An antibody Fv against an acyl carrier protein from Bdellovibrionota

At the heart of this site sits a serine, the one on which acyl carrier proteins normally carry their phosphopantetheine arm. Our target was such a protein from Bdellovibrionota, and our binder was an antibody Fv. Every structure and outcome here was computed, so each statement about binding is a prediction.

Target: MVQEELISKINVTLSEEFELPIEKLTSEAHLVDDLGLDSLDAVDMLVHIEDELGMKLDVEKVQHARTLGDIYKLIGEVSSDSN

Starting Fv: VH: QVQLVESGGGVVQPGRSLRLSCAASGFTSSNHPDHWVRQAPGKGLEWVAIISRSGDKKYYADSVKGRFTISRDNSKNTLHLQMNSLRAEDTAIYYCAREESDEGGGIGFPLDEVWGQGTTVTVSS VL: QSVLTQPPSVSEAPRQRVTISCSGSSSNDDLLLVNWYQQFPGKAPKLLIYYYSDRPSGVSDRFSGSKSGTSASLAISGLQSEDEAYYYCAATFRDSQLQVFGGGTKLTVL

Predicted starting complex, target first:
């Protein structure tokens, strides 16, 4: 399983692209309330994660995500489906 | 009760400048993207500019890039559009709009989107 | 140039269902942040649908939205005369990341 590797890549990407302290990037963190992201950030996040991981995500599921854990889950689903 | 009110429209000659303002009231926060959208007489809606909640991300329609600047002041709950080098094709009603969401909602949502009633810009010789 | 295409007009009888399409000009573009707006003459637009299919509080469930690849649809069931208006889709294209409005659709209730 590469779940921890995926999470680490996602968190580095988010930390760099959105200037977020890495210690705030937990599964329980609320994307809007805790991390201060908005709907424009949703598009940027989607594109950066897809580029970093070489995959396509379901945009509707990304846009309904509430926590960073929701994003991890979506990425894990796509990664395991390729097996 | 949330409200957006635009101001600063008027009649100007080509090449001149105008600064539009949008005052927000009744919002509990300014944590959402704001937009300027215009509508030329008898035409459809055209996106002009959008600014992220932080002000860090700004996007413009190709027709206004280099001439218009969007900005926001979250402490005063205001949105601005500086319009330079105005052209006849900039003649339109200009609306401001703000996404509205509840605390705890998803990242790519508004619960609603509030629009002002518009301010008219006429560019003619 | 990324363009959202809507039919210029649609019409249908009262109490029937109508669908308004919104599609990208490129077959490879996905639509992001798809919203639908209603605009009556002389009034500001009003958000009807966000995220393809979600409704703001106060919008009737007669309005529904859906997505299929590079296109989106607004459906209005139980048509009423007060539904006569212009309807606009708005979206961001995945590949270009441009935000655009469609050209608008005039709905007439016959």
């Amino acid at each position: 399983m590469v779940q921890e590797e995926l999470i680490s890549k996602i968190n580095v990407t988010l930390s760099e692209e959105f200037e977020l302290p890495i210690e705030k990037l937990t599964s329980e963190a609320h994307l809007v309330d805790d991390l201060g992201l908005d709907s424009l950030d949703a598009v940027d996040m989607l594109v950066h994660i897809e580029d970093e991981l070489g995959m396509k995500l379901d945009v509707e599921k990304v846009q309904h995500a509430r926590t960073l854990g929701d994003i991890y889950k979506l990425i894990g689903e796509v990664s395991s489906d390729s097996n | 009760q949330v409200q957006l009110v635009e101001s600063g429209g008027g009649v100007v000659q080509p090449g001149r400048s105008l600064r539009l303002s949008c005052a927000a009231s009744g919002f509990t926060s300014s944590n959402h993207p704001d937009h300027w959208v215009r509508q030329a007489p008898g035409k459809g809606l055209e996106w002009v500019a959008i600014i992220s909640r932080s002000g860090d991300k700004k996007y413009y329609a190709d027709s206004v890039k280099g001439r218009f600047t969007i900005s926001r002041d979250n402490s005063k709950n205001t949105l601005h559009l500086q319009m330079n080098s105005l052209r006849a094709e900039d003649t339109a009603i200009y609306y401001c709009a703000r996404e509205e969401s509840d605390e705890g909602g998803g990242i790519g949502f508004p619960l609603d989107e509030v629009w002002g009633q518009g301010t008219t810009v006429t560019v003619s010789s | 140039q990324s363009v959202l295409t809507q039919p210029p007009s649609v019409s249908e009888a009262p109490r029937q269902r109508v669908t308004i399409s919104c599609s990208g000009s490129s077959s490879n573009d996905d639509l992001l942040l798809v919203n639908w707006y209603q605009q009556f003459p002389g009034k500001a637009p009003k958000l009807l649908i966000y995220y393809y299919s979600d409704r703001p509080s106060g919008v009737s469930d007669r309005f529904s939205g859906s997505k299929s690849g590079t296109s989106a649809s607004l459906a209005i069931s139980g048509l009423q005369s007060e539904d006569e208006a212009y309807y606009y889709c708005a979206a961001t294209f995945r590949d270009s990341q441009l935000q655009v409005f469609g050209g608008g659709t005039k709905l007439t209730v016959l």

Numbering runs sequentially along each chain. Binder residues are marked heavy or light, and unmarked residues belong to the target.

The serine, S39, began with a hydrogen bond to heavy E99. Nearby, heavy I107 in CDR-H3 lay against L31, V32, L37, A42 and M45, while heavy K57 in CDR-H2 formed salt bridges with D41 and D44. The light chain covered V43, V47 and the stretch around Q63. A script chose the mutations, and each mutant was built on the running best and compared with it.

The first mutant, heavy I107V with light R94Y, was predicted to be neutral. The shorter valine lost M45 but kept most of its hydrophobic neighbors and both backbone partners, S39 and A65. In CDR-L3, tyrosine replaced a salt bridge to E50 with a hydrogen bond and removed a positive charge near K56, so gains and losses may have cancelled.

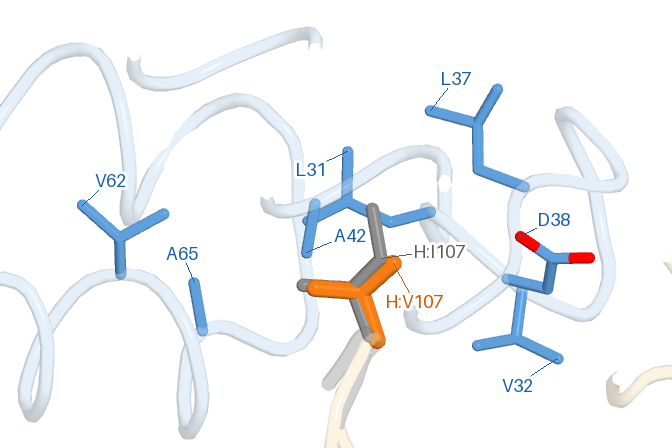
Heavy I107V near L31, V32, L37 and A42, with the old side chain gray, the new one orange and target residues blue. Here and below, any dashes link polar atoms that lie close in one sampled model; a bond that most other predictions lack is treated as absent in the text.

Heavy K57R, I107L and G108Q together left the modelled interface about level. Arginine kept D44, exchanged D41 for E17 and leaned on F18. Leucine gave up V32, M45 and the backbone bond to S39, while glutamine preserved the glycine's backbone bond to Q63.

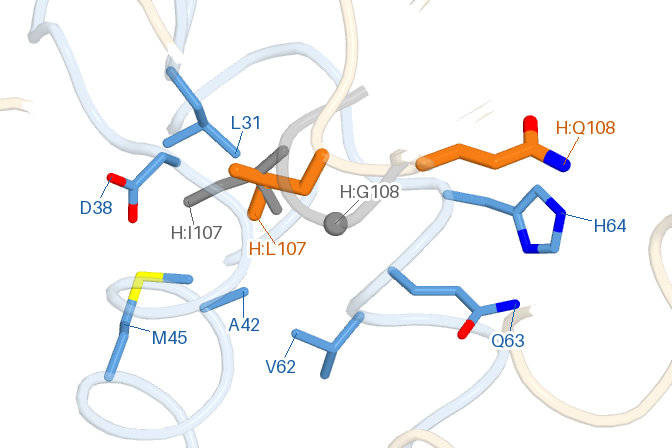
Heavy I107L and G108Q near L31, A42 and Q63.

Combining heavy E103K and G108A with light Y51Q made little difference to the prediction. Heavy E103 had only grazed D33, and lysine found no stable partner. Alanine traded a backbone bond for packing against Q63. In CDR-L2, glutamine still touched Q63 but lost the tyrosine's hydrogen bond there and its contact with H64.

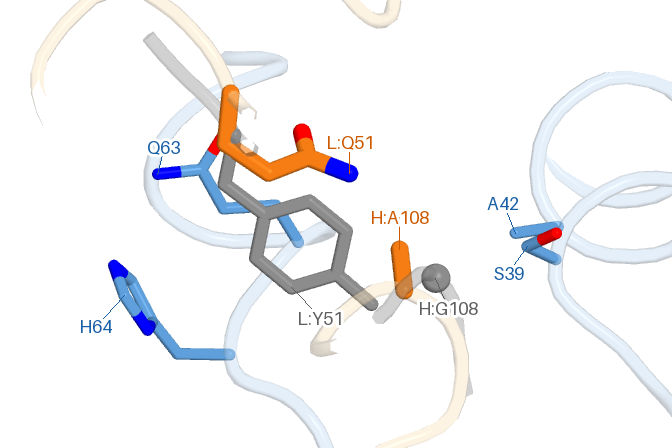
Heavy G108A and light Y51Q near Q63 and H64.

Heavy E103R alone was also computed to be neutral. Like glutamate, arginine merely brushed D33, which suggests that this CDR-H3 position was too peripheral for its charge to matter.

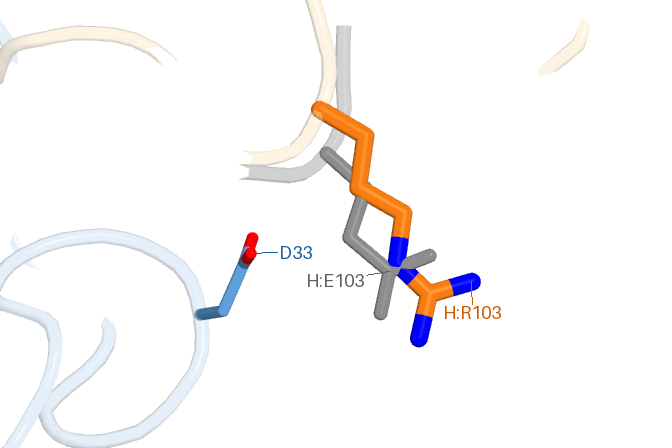
Heavy E103R beside D33.

With light S53G, the prediction again hardly moved. The CDR-L2 hydrogen bond to E60 disappeared, and heavy Y59 gained one to D44. The serine's bond was apparently dispensable or compensated. None of the mutations so far was kept.

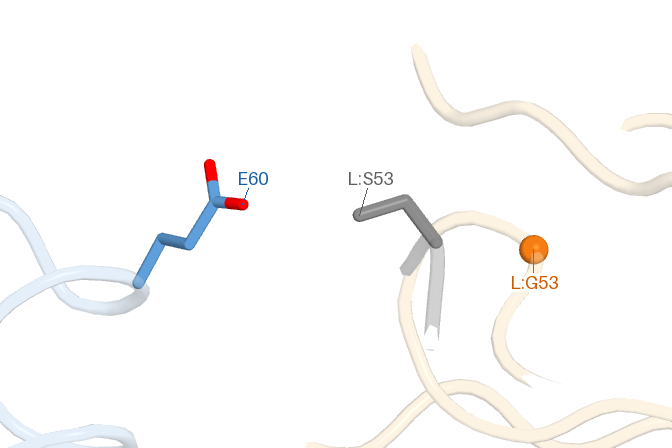
Light S53G beside E60.

Light L33F with light D95Y came out ahead in the prediction and became the running best. In CDR-L1, leucine had packed against V43 and Q63, whereas phenylalanine only skimmed V59 and Q63. In CDR-L3, an aspartate with no stable contact became a tyrosine that rested on V47 and hydrogen-bonded to D51. Replacing a negative charge near an acidic helix with a ring and a hydroxyl makes chemical sense, although neither mutation was tested alone.

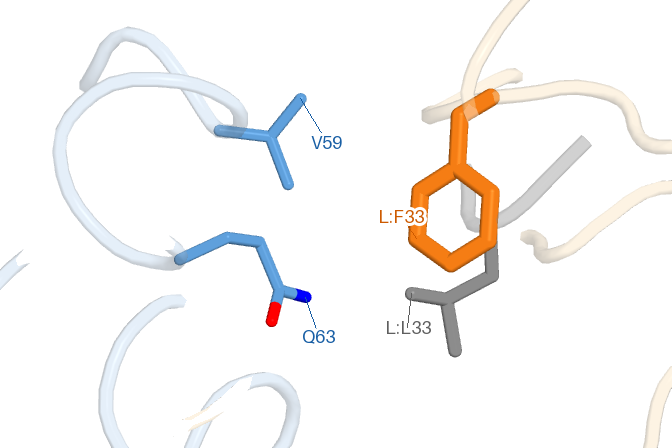
Light L33F near V59 and Q63, with the old binder laid onto the new pose.

Adding heavy G108Y and light D29E was predicted to be neutral, and both were dropped. Tyrosine packed against A42, V62 and Q63 and bonded to the A42 backbone, but the backbone bond to Q63 was lost. Light D29 had scarcely reached K56, and glutamate held no contact. The extra packing brought no evident net gain.

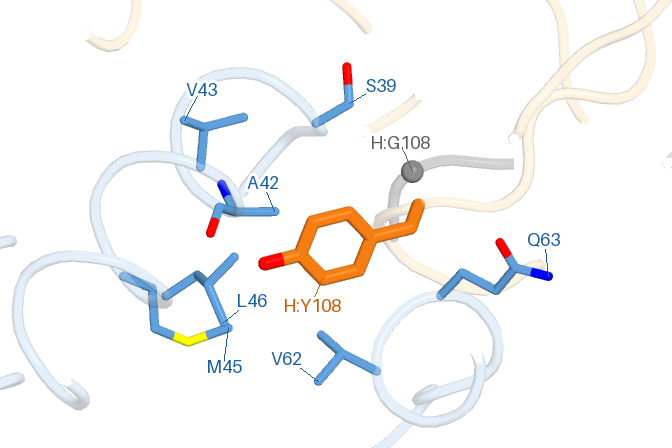
Heavy G108Y near A42, V62 and Q63.

The modelled interface improved with heavy G106R, which was carried forward. Glycine had hovered beside residues Q63 to R66, and arginine now packed against H64 and R66. This put two positive charges close together, but arginine also offers a long chain and a flat end for packing, which presumably outweighed the repulsion.

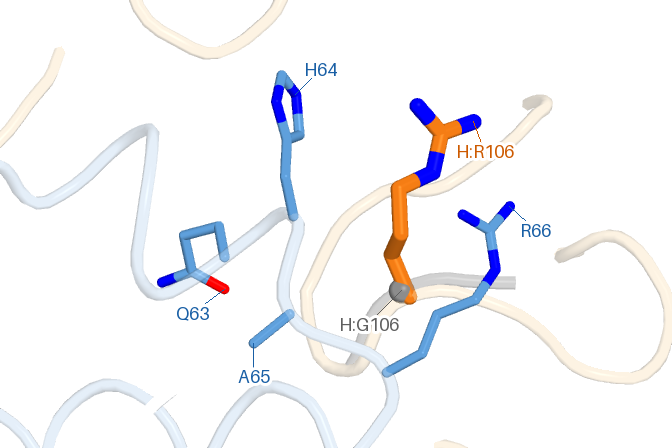
Heavy G106R near H64 and R66.

Heavy G104E with light Q97H was computed to be favorable, giving a new running best. Glutamate kept the backbone bond to R66 and brought a negative charge into that basic neighborhood. In CDR-L3, histidine retained the glutamine's hydrogen bond to D44 and packed against L40 in place of V43. Heavy H32 also gained contacts with D38 and S39, so the credit could not be assigned to either mutation.

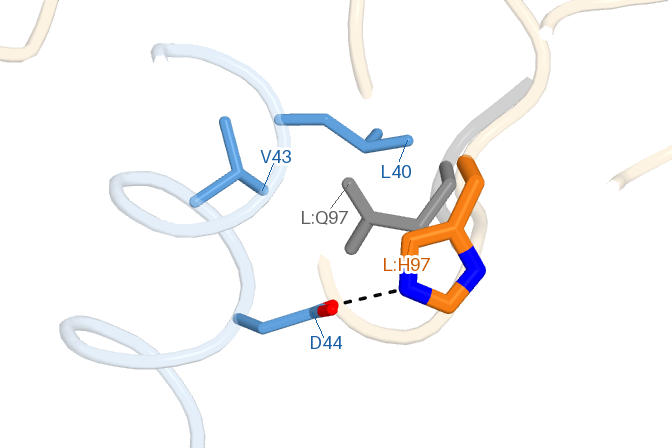
Light Q97H near L40, V43 and D44.

When heavy K57R and I107L were tried on this background, the modelled interface deteriorated sharply. Arginine reached E17 and F18 but lost the salt bridge to D44. Leucine lost V32, Q63 and the backbone bond to S39, and heavy H32 let go of D38 and S39. The same pair had been tolerated earlier alongside heavy G108Q, so the cost seemed to depend on its surroundings.

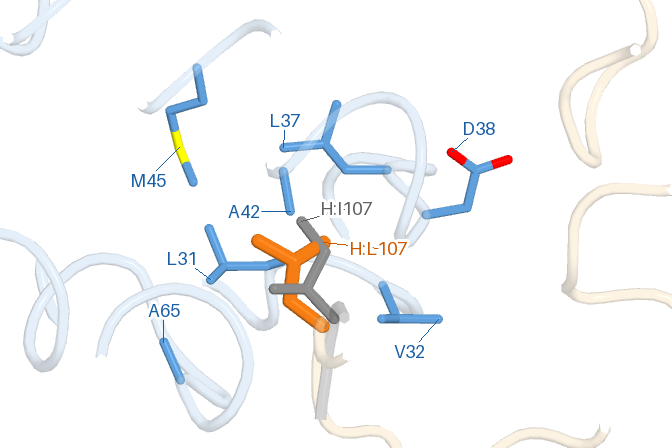
Heavy I107L near L31, V32, L37 and A42.

Heavy R53K with light S96T came out behind in the prediction. In CDR-H2, lysine kept the arginine's contacts with G36, L37 and D38 but lost a hydrogen bond to the V32 backbone. Neither serine nor threonine at light 96 held the target. The missing bond may have contributed, but this pairing could not establish that.

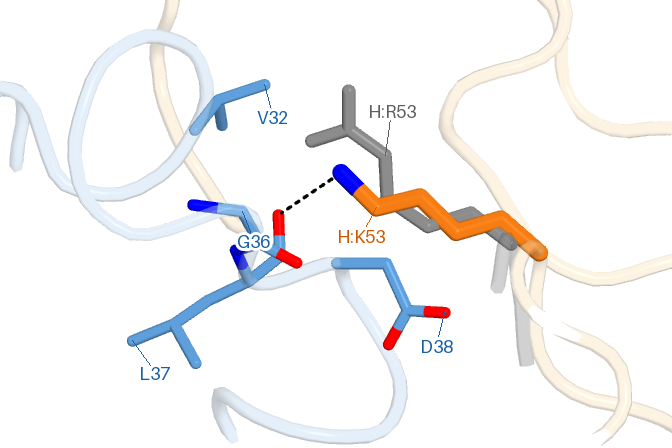
Heavy R53K near V32, G36, L37 and D38.

Light L32M with light Y51W was predicted to be deleterious. Methionine kept V59 and added L46. Tryptophan touched Q63 but abandoned the tyrosine's packing on V59 and E60 and its bond to the E60 backbone, perhaps because the larger ring fitted differently. Heavy H32 also lost contacts with D38 and S39. The running best stood.

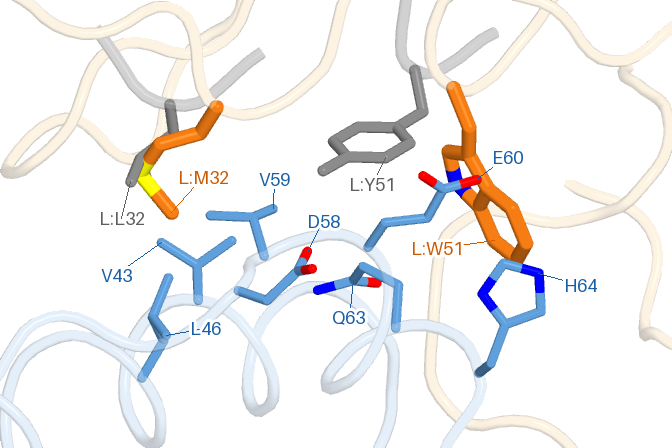
Light Y51W and L32M near L46, V59, E60 and Q63.

Heavy S29F, I107L and G108T were together predicted to be beneficial, and all three were kept. Heavy 29, in CDR-H1, had no stable contact before or after. Leucine packed against only L31 and A42 and held A65 and Q63 through backbone bonds, while threonine lost the glycine's bond to Q63. Next door, heavy F109 gained packing on A42, V43 and V62. Better seating of that ring could explain the gain, and leucine was evidently no obstacle in this setting.

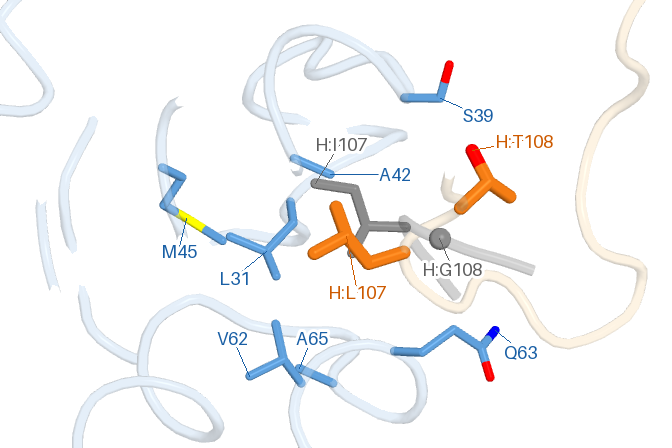
Heavy I107L and G108T near L31, A42, V62 and Q63.

Heavy H32L with light Y52N left the prediction essentially unchanged and was set aside. By now the histidine only grazed D38, so leucine had little to lose. Asparagine turned a glancing contact with E60 into a hydrogen bond, without a clear payoff.

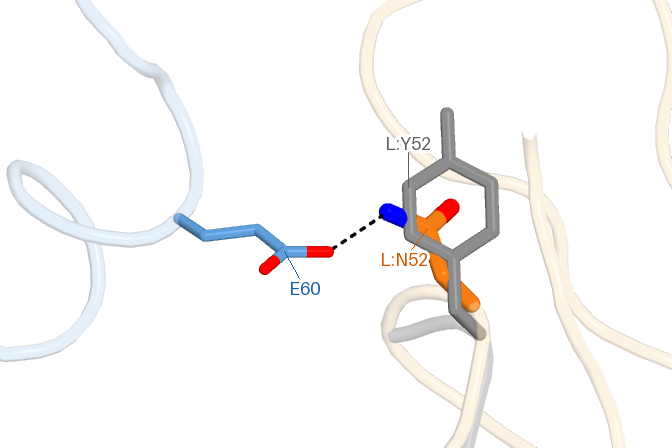
Light Y52N beside E60.

Heavy L107Q was computed to be unfavorable. Glutamine lost the packing on L31 and A42 and the bonds to Q63 and A65, and the pose shifted. Heavy E104 released R66, and heavy R106 left H64. A polar amide probably suited this hydrophobic spot poorly, unsettling the loop around it.

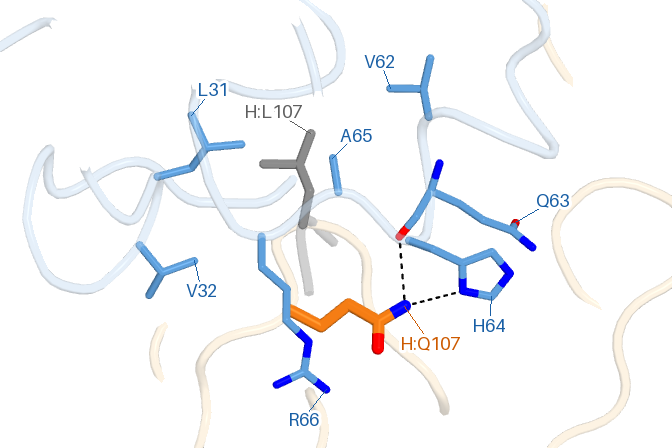
Heavy L107Q near L31, V32, Q63 and A65.

Heavy R53K on its own was predicted to be neutral and was not kept. Lysine preserved the hydrogen bonds to G36 and D38 and the packing on D38. Here arginine had no bond to V32 to lose, which may explain the contrast with the earlier mutant, although that one also carried light S96T.

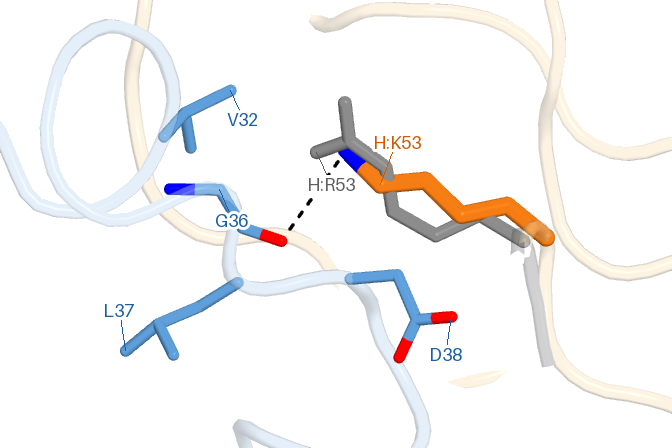
Heavy R53K near G36 and D38.

The overall best therefore carried heavy S29F, G104E, G106R, I107L and G108T, with light L33F, D95Y and Q97H. It came out far ahead of the start in the prediction, with a confidently modelled interface.

Final Fv: VH: QVQLVESGGGVVQPGRSLRLSCAASGFTFSNHPDHWVRQAPGKGLEWVAIISRSGDKKYYADSVKGRFTISRDNSKNTLHLQMNSLRAEDTAIYYCAREESDEEGRLTFPLDEVWGQGTTVTVSS VL: QSVLTQPPSVSEAPRQRVTISCSGSSSNDDLLFVNWYQQFPGKAPKLLIYYYSDRPSGVSDRFSGSKSGTSASLAISGLQSEDEAYYYCAATFRYSHLQVFGGGTKLTVL

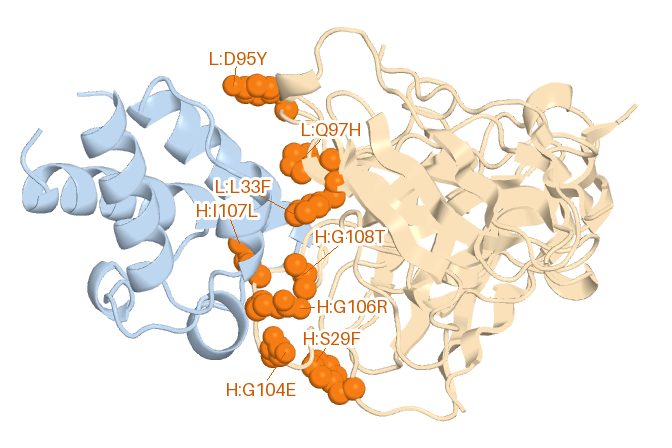
The whole final complex, with the target pale blue, the binder pale orange and side chains that differ from the start as orange spheres.

So what does this target want? The predictions favor hydrophobic side chains at the center: an aliphatic residue at heavy 107 against L31 and A42, and the ring of heavy F109 over A42, V43, V59 and V62. Beside them, they favor arginine at heavy 106 against H64 and R66, and the best design added a salt bridge from heavy E104 to R66.

Along the acidic helix, the favored design offered positive charges and hydrogen bonds: heavy K57 to D41 and D44, light H97 to D44, light R94 to E50 and light Y95 to D51. Heavy E99 held S39, and either arginine or lysine at heavy 53 served the neighboring loop in the final setting.

The predictions argue against glutamine at heavy 107 and, less specifically, against light L32M paired with Y51W. Charge reversal at heavy 103 and individual hydrogen bonds to E60 counted for little. Above all, the predictions favor judging CDR-H3 residues with their neighbors, since heavy I107L appeared in both the steepest decline and the best design.